The target is the molecular chaperone Tir from Verrucomicrobiota.

Target sequence: MRTTGPMPMCSLPEGFMKKEVNKLLKSLGKSLGLKNLILDDNNHCILLFDEKIVLNLELKEETERLVVYAYVGEVPLEDRENVFECLLEANCFWKETGGATIGIDKQSQTIVLAYSVDLPLKKPEAFEENLASFVEVVETWVDRLEKMAQAAAEVLGDDE

Starting binder: MRRFAAFYNSDTDRVEFAFEGSEGLSEEEREKKLAYYLKAIILIGENYFLRLLRLAAEAGGSEEAYEEAKEEHERHLKKMLEQFEELRKQ

The predicted pose of the binder on its target:
Amino acid sequence: MRTTGPMPMCSLPEGFMKKEVNKLLKSLGKSLGLKNLILDDNNHCILLFDEKIVLNLELKEETERLVVYAYVGEVPLEDRENVFECLLEANCFWKETGGATIGIDKQSQTIVLAYSVDLPLKKPEAFEENLASFVEVVETWVDRLEKMAQAAAEVLGDDE
Amino acid sequence: MRRFAAFYNSDTDRVEFAFEGSEGLSEEEREKKLAYYLKAIILIGENYFLRLLRLAAEAGGSEEAYEEAKEEHERHLKKMLEQFEELRKQ
Repeated sequence: MRTTGPMPMCSLPEGFMKKEVNKLLKSLGKSLGLKNLILDDNNHCILLFDEKIVLNLELKEETERLVVYAYVGEVPLEDRENVFECLLEANCFWKETGGATIGIDKQSQTIVLAYSVDLPLKKPEAFEENLASFVEVVETWVDRLEKMAQAAAEVLGDDE
Repeated sequence: MRRFAAFYNSDTDRVEFAFEGSEGLSEEEREKKLAYYLKAIILIGENYFLRLLRLAAEAGGSEEAYEEAKEEHERHLKKMLEQFEELRKQ
């Protein structure tokens, strides 16, 4: 016994997702004054703002998602438990991540803020606004983690 | 402060820069702009290296994979710094 569902009307050309993302990136590039903003052959894009915020955009064709992420700090050598508790609390109901997730990348020992969206986008016109909102959350976490690292270093340095 | 943006294209090993208010810069303003370009190259290079390390780990984490990532990072950084020197001459 064999069942066949209706044939989907989804006969998109190969590479449709990459073309969609590159269209959005070209529009963003015009807003920023960048002429050639597109995904590379590895489906990745590195974009820096205002000398300090570096965003990574990565097309995951296998999961049909665009992943946007930033390295916001280093995993500390000391007092890791307090930092990890802070990250876990921030993720709870996304209350301090603006809908993104914050975690660690074991390989690089970095703290990473990331979100993803399904492709094709339901609201392509909101892409740049959502990206700008993410940048604000990234800036906040970079500052917060730097202050936490400085405070931890001062406590440990006072053990004389 | 005017918006400054930079984009790295690993297909060409070049950084594209955008800086508002590009014409009529004083020598001091030009020097500050070049300092931003250099900082952008360093930050992009460090960020790109972190990605190369992650990809090496995902490919199995062999010593050879990490060495290839390190060599690729050094090559990309060298190319971006050569580009920076070209920009300084303009």

Every structure here is a computed model of the two proteins together, and every binding outcome is a prediction rather than a measurement.

The first mutant, F17→W in a binder loop, underperforms the starting design in silico. The phenylalanine only grazes target L34, and the larger tryptophan does little more against G33 and L34. Next door, binder E16 loses its packing on target L34, so the extra bulk may disturb the loop, although contacts elsewhere are both gained and lost. The starting design remains the incumbent.

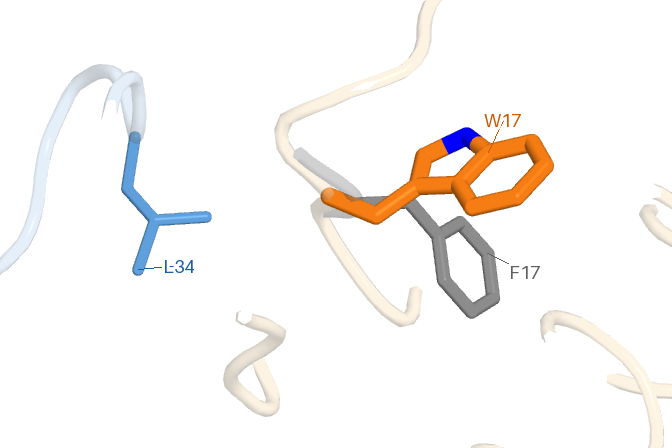
F17→W beside target L34, with the old side chain in gray, the new one in orange and the target in blue. In every panel, a dashed line is a polar contact in that particular model; the description keeps to bonds found in a majority of the models.

A6→G, in the binder's first strand, makes essentially no difference to predicted binding. Position 6 forms a backbone-to-backbone hydrogen bond with target L48, and glycine keeps it. Such a bond needs no side chain, which may be why the methyl group is dispensable. A6 stays.

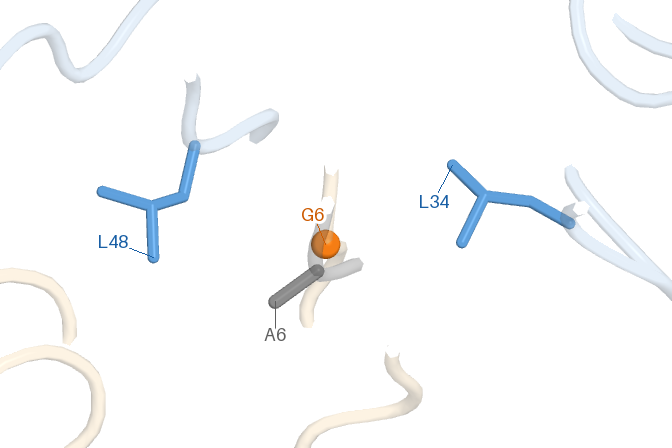
A6→G with target L34 and L48.

F4→L, in the loop before that strand, is predicted to improve binding. Leucine gives up the ring's packing against target L48 and E51, but keeps the backbone pairing with target D50 and adds further hydrogen bonding to it from its own backbone. Binder M1 also settles against target L32, F49 and A132. A plausible reading is that the smaller side chain lets the whole N-terminal segment sit better. This mutant becomes the incumbent.

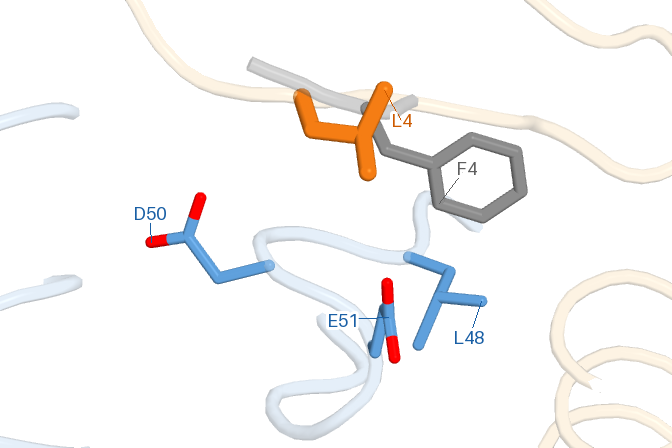
F4→L with target L48, D50 and E51.

On that background, A6→Q performs about as well in silico as the incumbent. Like alanine, glutamine pairs with the backbone of target L48 and packs against that residue. Its amide finds no hydrogen-bond partner on the target, and the substitution is not kept.

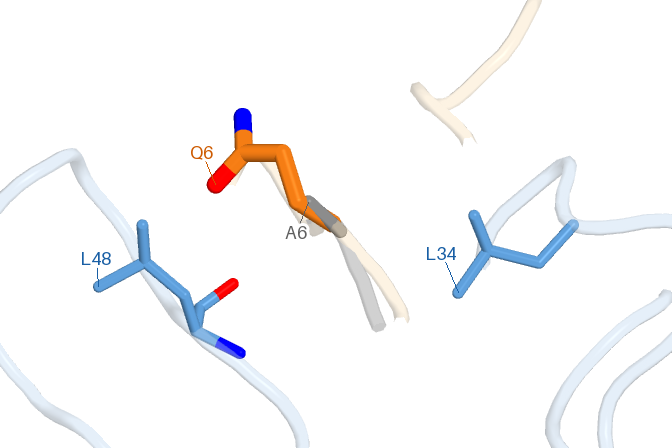
A6→Q with target L34 and L48.

For A6→W, the predicted effect is negative. The backbone bond and packing with target L48 survive, but binder F7, S10 and A18 lose their packing on target L47, D40 and L34, respectively. Since glycine and flexible glutamine are both tolerated here, the likely trouble is a broad, rigid indole that fits only by shifting other parts of the interface.

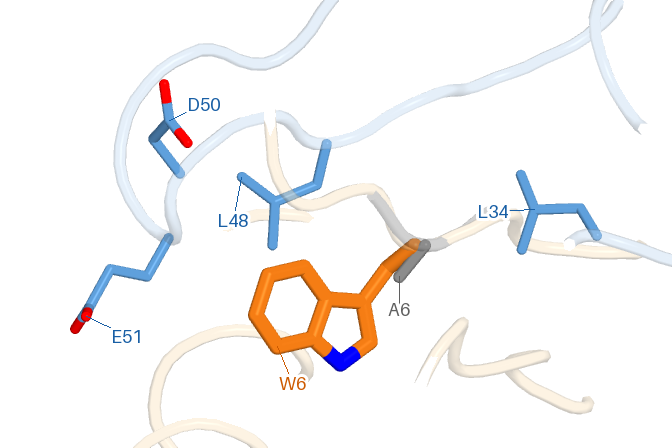
A6→W with target L34, L48, D50 and E51.

One position along the strand, F7→Y leaves predicted binding about level. The ring still lies against target L34, L37 and L47, and tyrosine now hydrogen-bonds to the backbone of target K35 and N36. Those gains may be offset by binder A18 coming away from target G33 and L34, and by binder R51 losing a salt bridge to target D40. The incumbent keeps F7.

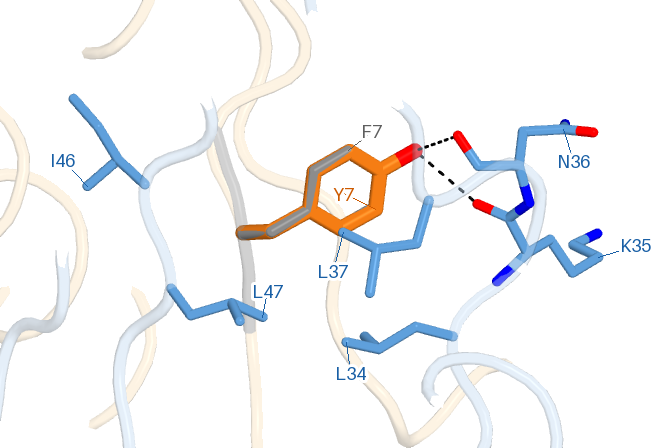
F7→Y among target L34, K35, N36, L37, I46 and L47.

F17→P is predicted to impair binding severely. Either residue makes only glancing contact with target L34, so direct packing hardly accounts for it. The larger changes are remote: binder L4 loses its backbone pairing with target D50, binder R3 takes it over, and L4 moves onto target L28 and L32. Proline restricts the backbone and lacks an amide hydrogen, so it may distort this loop enough to push the N-terminal segment out of register.

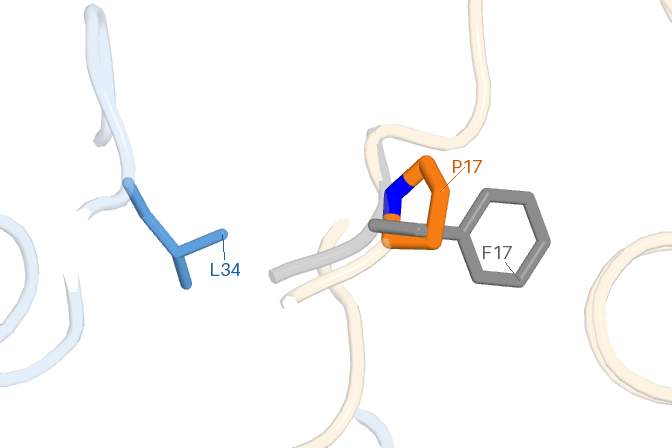
F17→P beside target L34.

In the binder's first helix, N47→V has a neutral predicted effect. Asparagine rests against target V54 and Y71 and hydrogen-bonds to N56. Valine keeps that packing and exchanges the hydrogen bond for contact with target I46. On a patch with both polar and nonpolar groups, this looks like an even trade, and N47 stays.

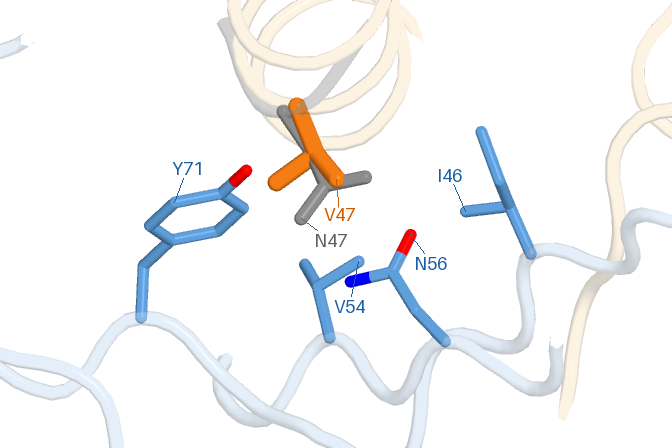
N47→V with target I46, V54, N56 and Y71.

The loop substitution S10→D neither outperforms nor underperforms the incumbent in silico. Aspartate sits against target D40 as serine does, now putting two negative charges close together. One would expect repulsion, and the contacts do not show why it goes unpunished. Serine is retained.

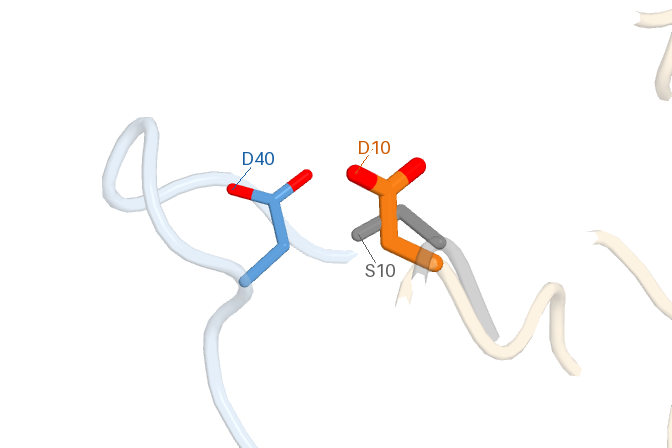
S10→D next to target D40.

With M1→V, at the binder's N-terminus, predicted binding is about unchanged. Methionine lies on a hydrophobic target patch formed by L32, F49, L131, A132 and V135, whereas valine makes no lasting contact at all. That packing seems to matter less than its appearance suggests, which also cautions against crediting it for the gain from F4→L. The incumbent stands.

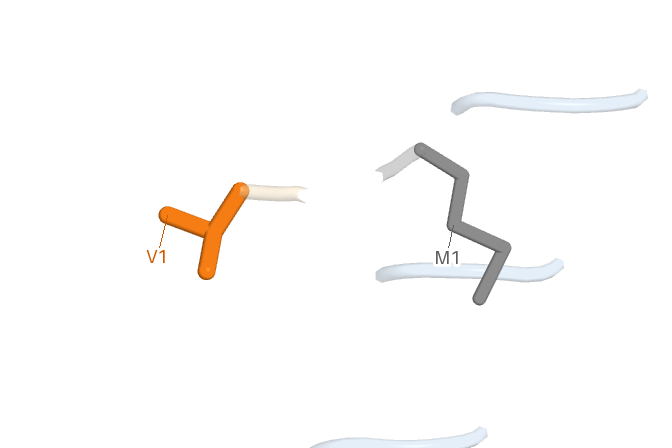
M1→V, with the old binder laid onto the new pose and no target residue near enough to draw.

Y66→K, in the binder's second helix, underperforms in silico by a wide margin. Tyrosine hydrogen-bonds to target Q107, but the lysine mutant cannot be placed reliably on the target, so its contacts are unknown. The lost bond may matter, or the aromatic ring may support the binder's own fold; this mutant cannot separate the two.

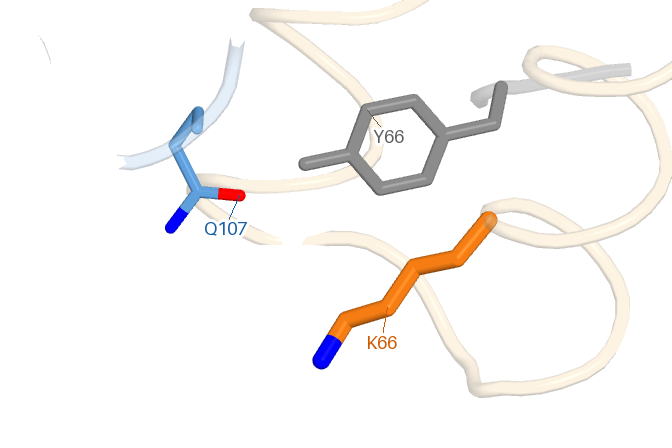
Y66→K near target Q107, with the mutant laid onto the earlier design's pose.

The predicted effect of D11→N, in the loop after the binder's first strand, is positive. Aspartate sits close to the like-charged target D41. Asparagine is similar in size but neutral and able to donate hydrogen bonds, and it bonds to the backbone of D41 while packing on target D40. Nearby, binder N9 gains a hydrogen bond to the backbone of target I38 and binder Y8 packs on target I46, though some other contacts drop out. Replacing repulsion with a hydrogen bond probably helps seat the loop. F4→L/D11→N is now the incumbent.

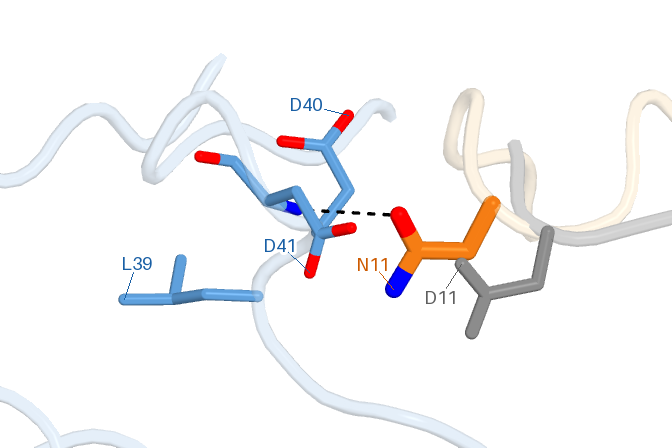
D11→N with target L39, D40 and D41.

Back in the first helix, R51→Y roughly ties with the incumbent in silico. Arginine packs on and hydrogen-bonds to target H44 and forms a salt bridge with target E58, while tyrosine keeps only the H44 packing. Those polar interactions appear replaceable, perhaps because water competes for them. The substitution is not carried forward.

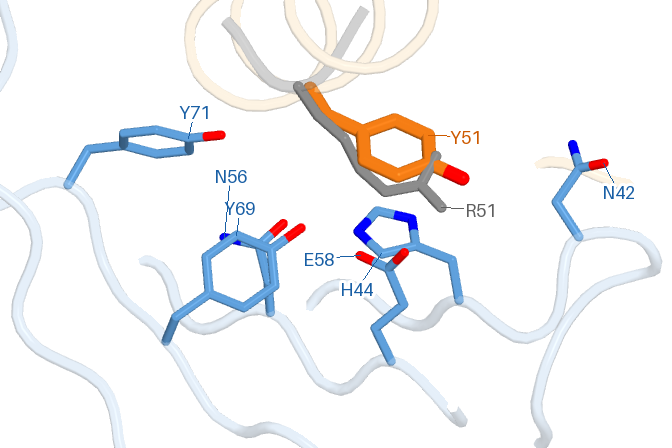
R51→Y with target N42, H44, N56, E58, Y69 and Y71.

N47→S produces no clear shift in predicted binding. Serine preserves the hydrogen bond to target N56 and the contact with V54, but no longer packs on Y71. Taken with the valine result, this suggests that neither the N56 bond nor the Y71 contact is essential by itself. Asparagine again stays.

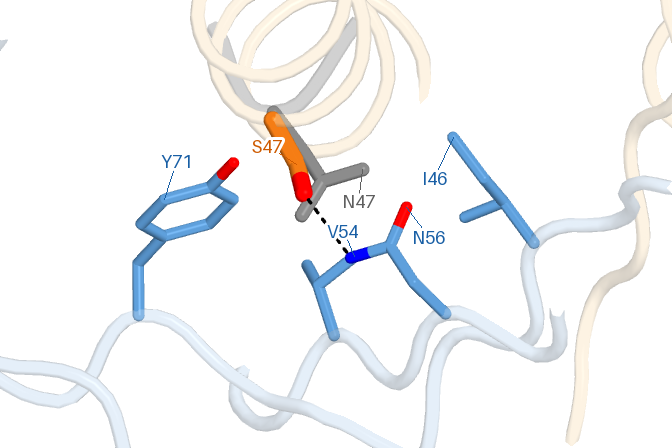
N47→S with target I46, V54, N56 and Y71.

A5→V, in the first strand, is predicted to impair binding. Both residues pack against target L32 and F49, but with valine, binder M1 leaves target F49, L131 and A132. That loss alone is an unlikely cause, since M1→V shed the same contacts without a clear cost. Valine usually suits strands, so a better guess is that its branched side chain is too large for this spot and displaces the neighboring segment.

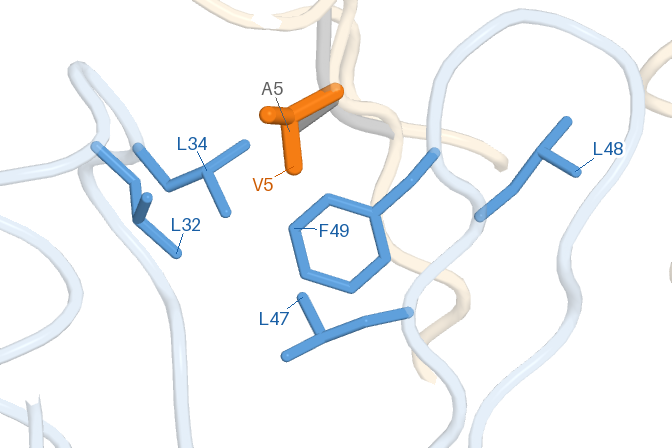
A5→V with target L32, L34, L47, L48 and F49.

The best design overall is F4→L/D11→N, which far outperforms the starting binder in silico and has a confidently modeled interface.

Final sequence: MRRLAAFYNSNTDRVEFAFEGSEGLSEEEREKKLAYYLKAIILIGENYFLRLLRLAAEAGGSEEAYEEAKEEHERHLKKMLEQFEELRKQ

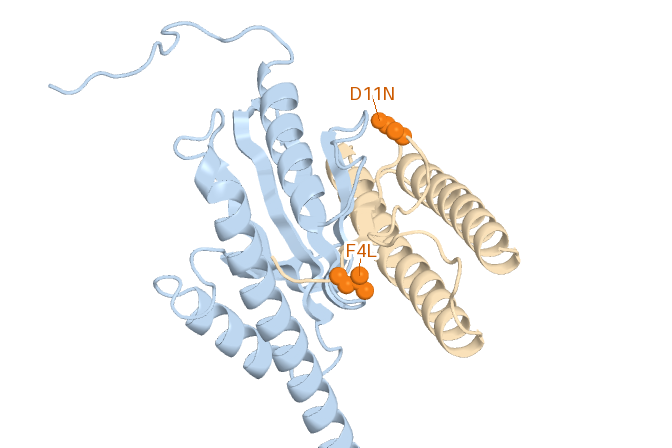
The final complex, with the target in pale blue, the binder in pale orange and the side chains of F4→L/D11→N as orange spheres.

The predictions favor a binder that pairs its backbone along the target's I46 to D50 stretch, here through binder L4, A6 and Y8, with side chains that leave this pairing undisturbed. Leucine is preferred to phenylalanine at binder position 4, and alanine to valine at 5. Position 6 accepts glycine, alanine or glutamine, and either phenylalanine or tyrosine at 7 covers target L34 and L37. Facing the acidic target D40 and D41, a neutral hydrogen-bond donor is favored at position 11, although position 10 tolerates an acid.

On the helical side, binder I44 and Y48 pack on target I46, L50 rests on target Y71, and R54 forms a salt bridge with target E58, though none of these was varied. Binder positions 47 and 51, like position 1, tolerate the replacements tried without benefiting from them. The predictions favor keeping tyrosine at 66, opposite target Q107, and phenylalanine at 17 despite its marginal contact. They argue against added bulk at 5, tryptophan at 6 or 17 and, most strongly, proline at 17 or lysine at 66.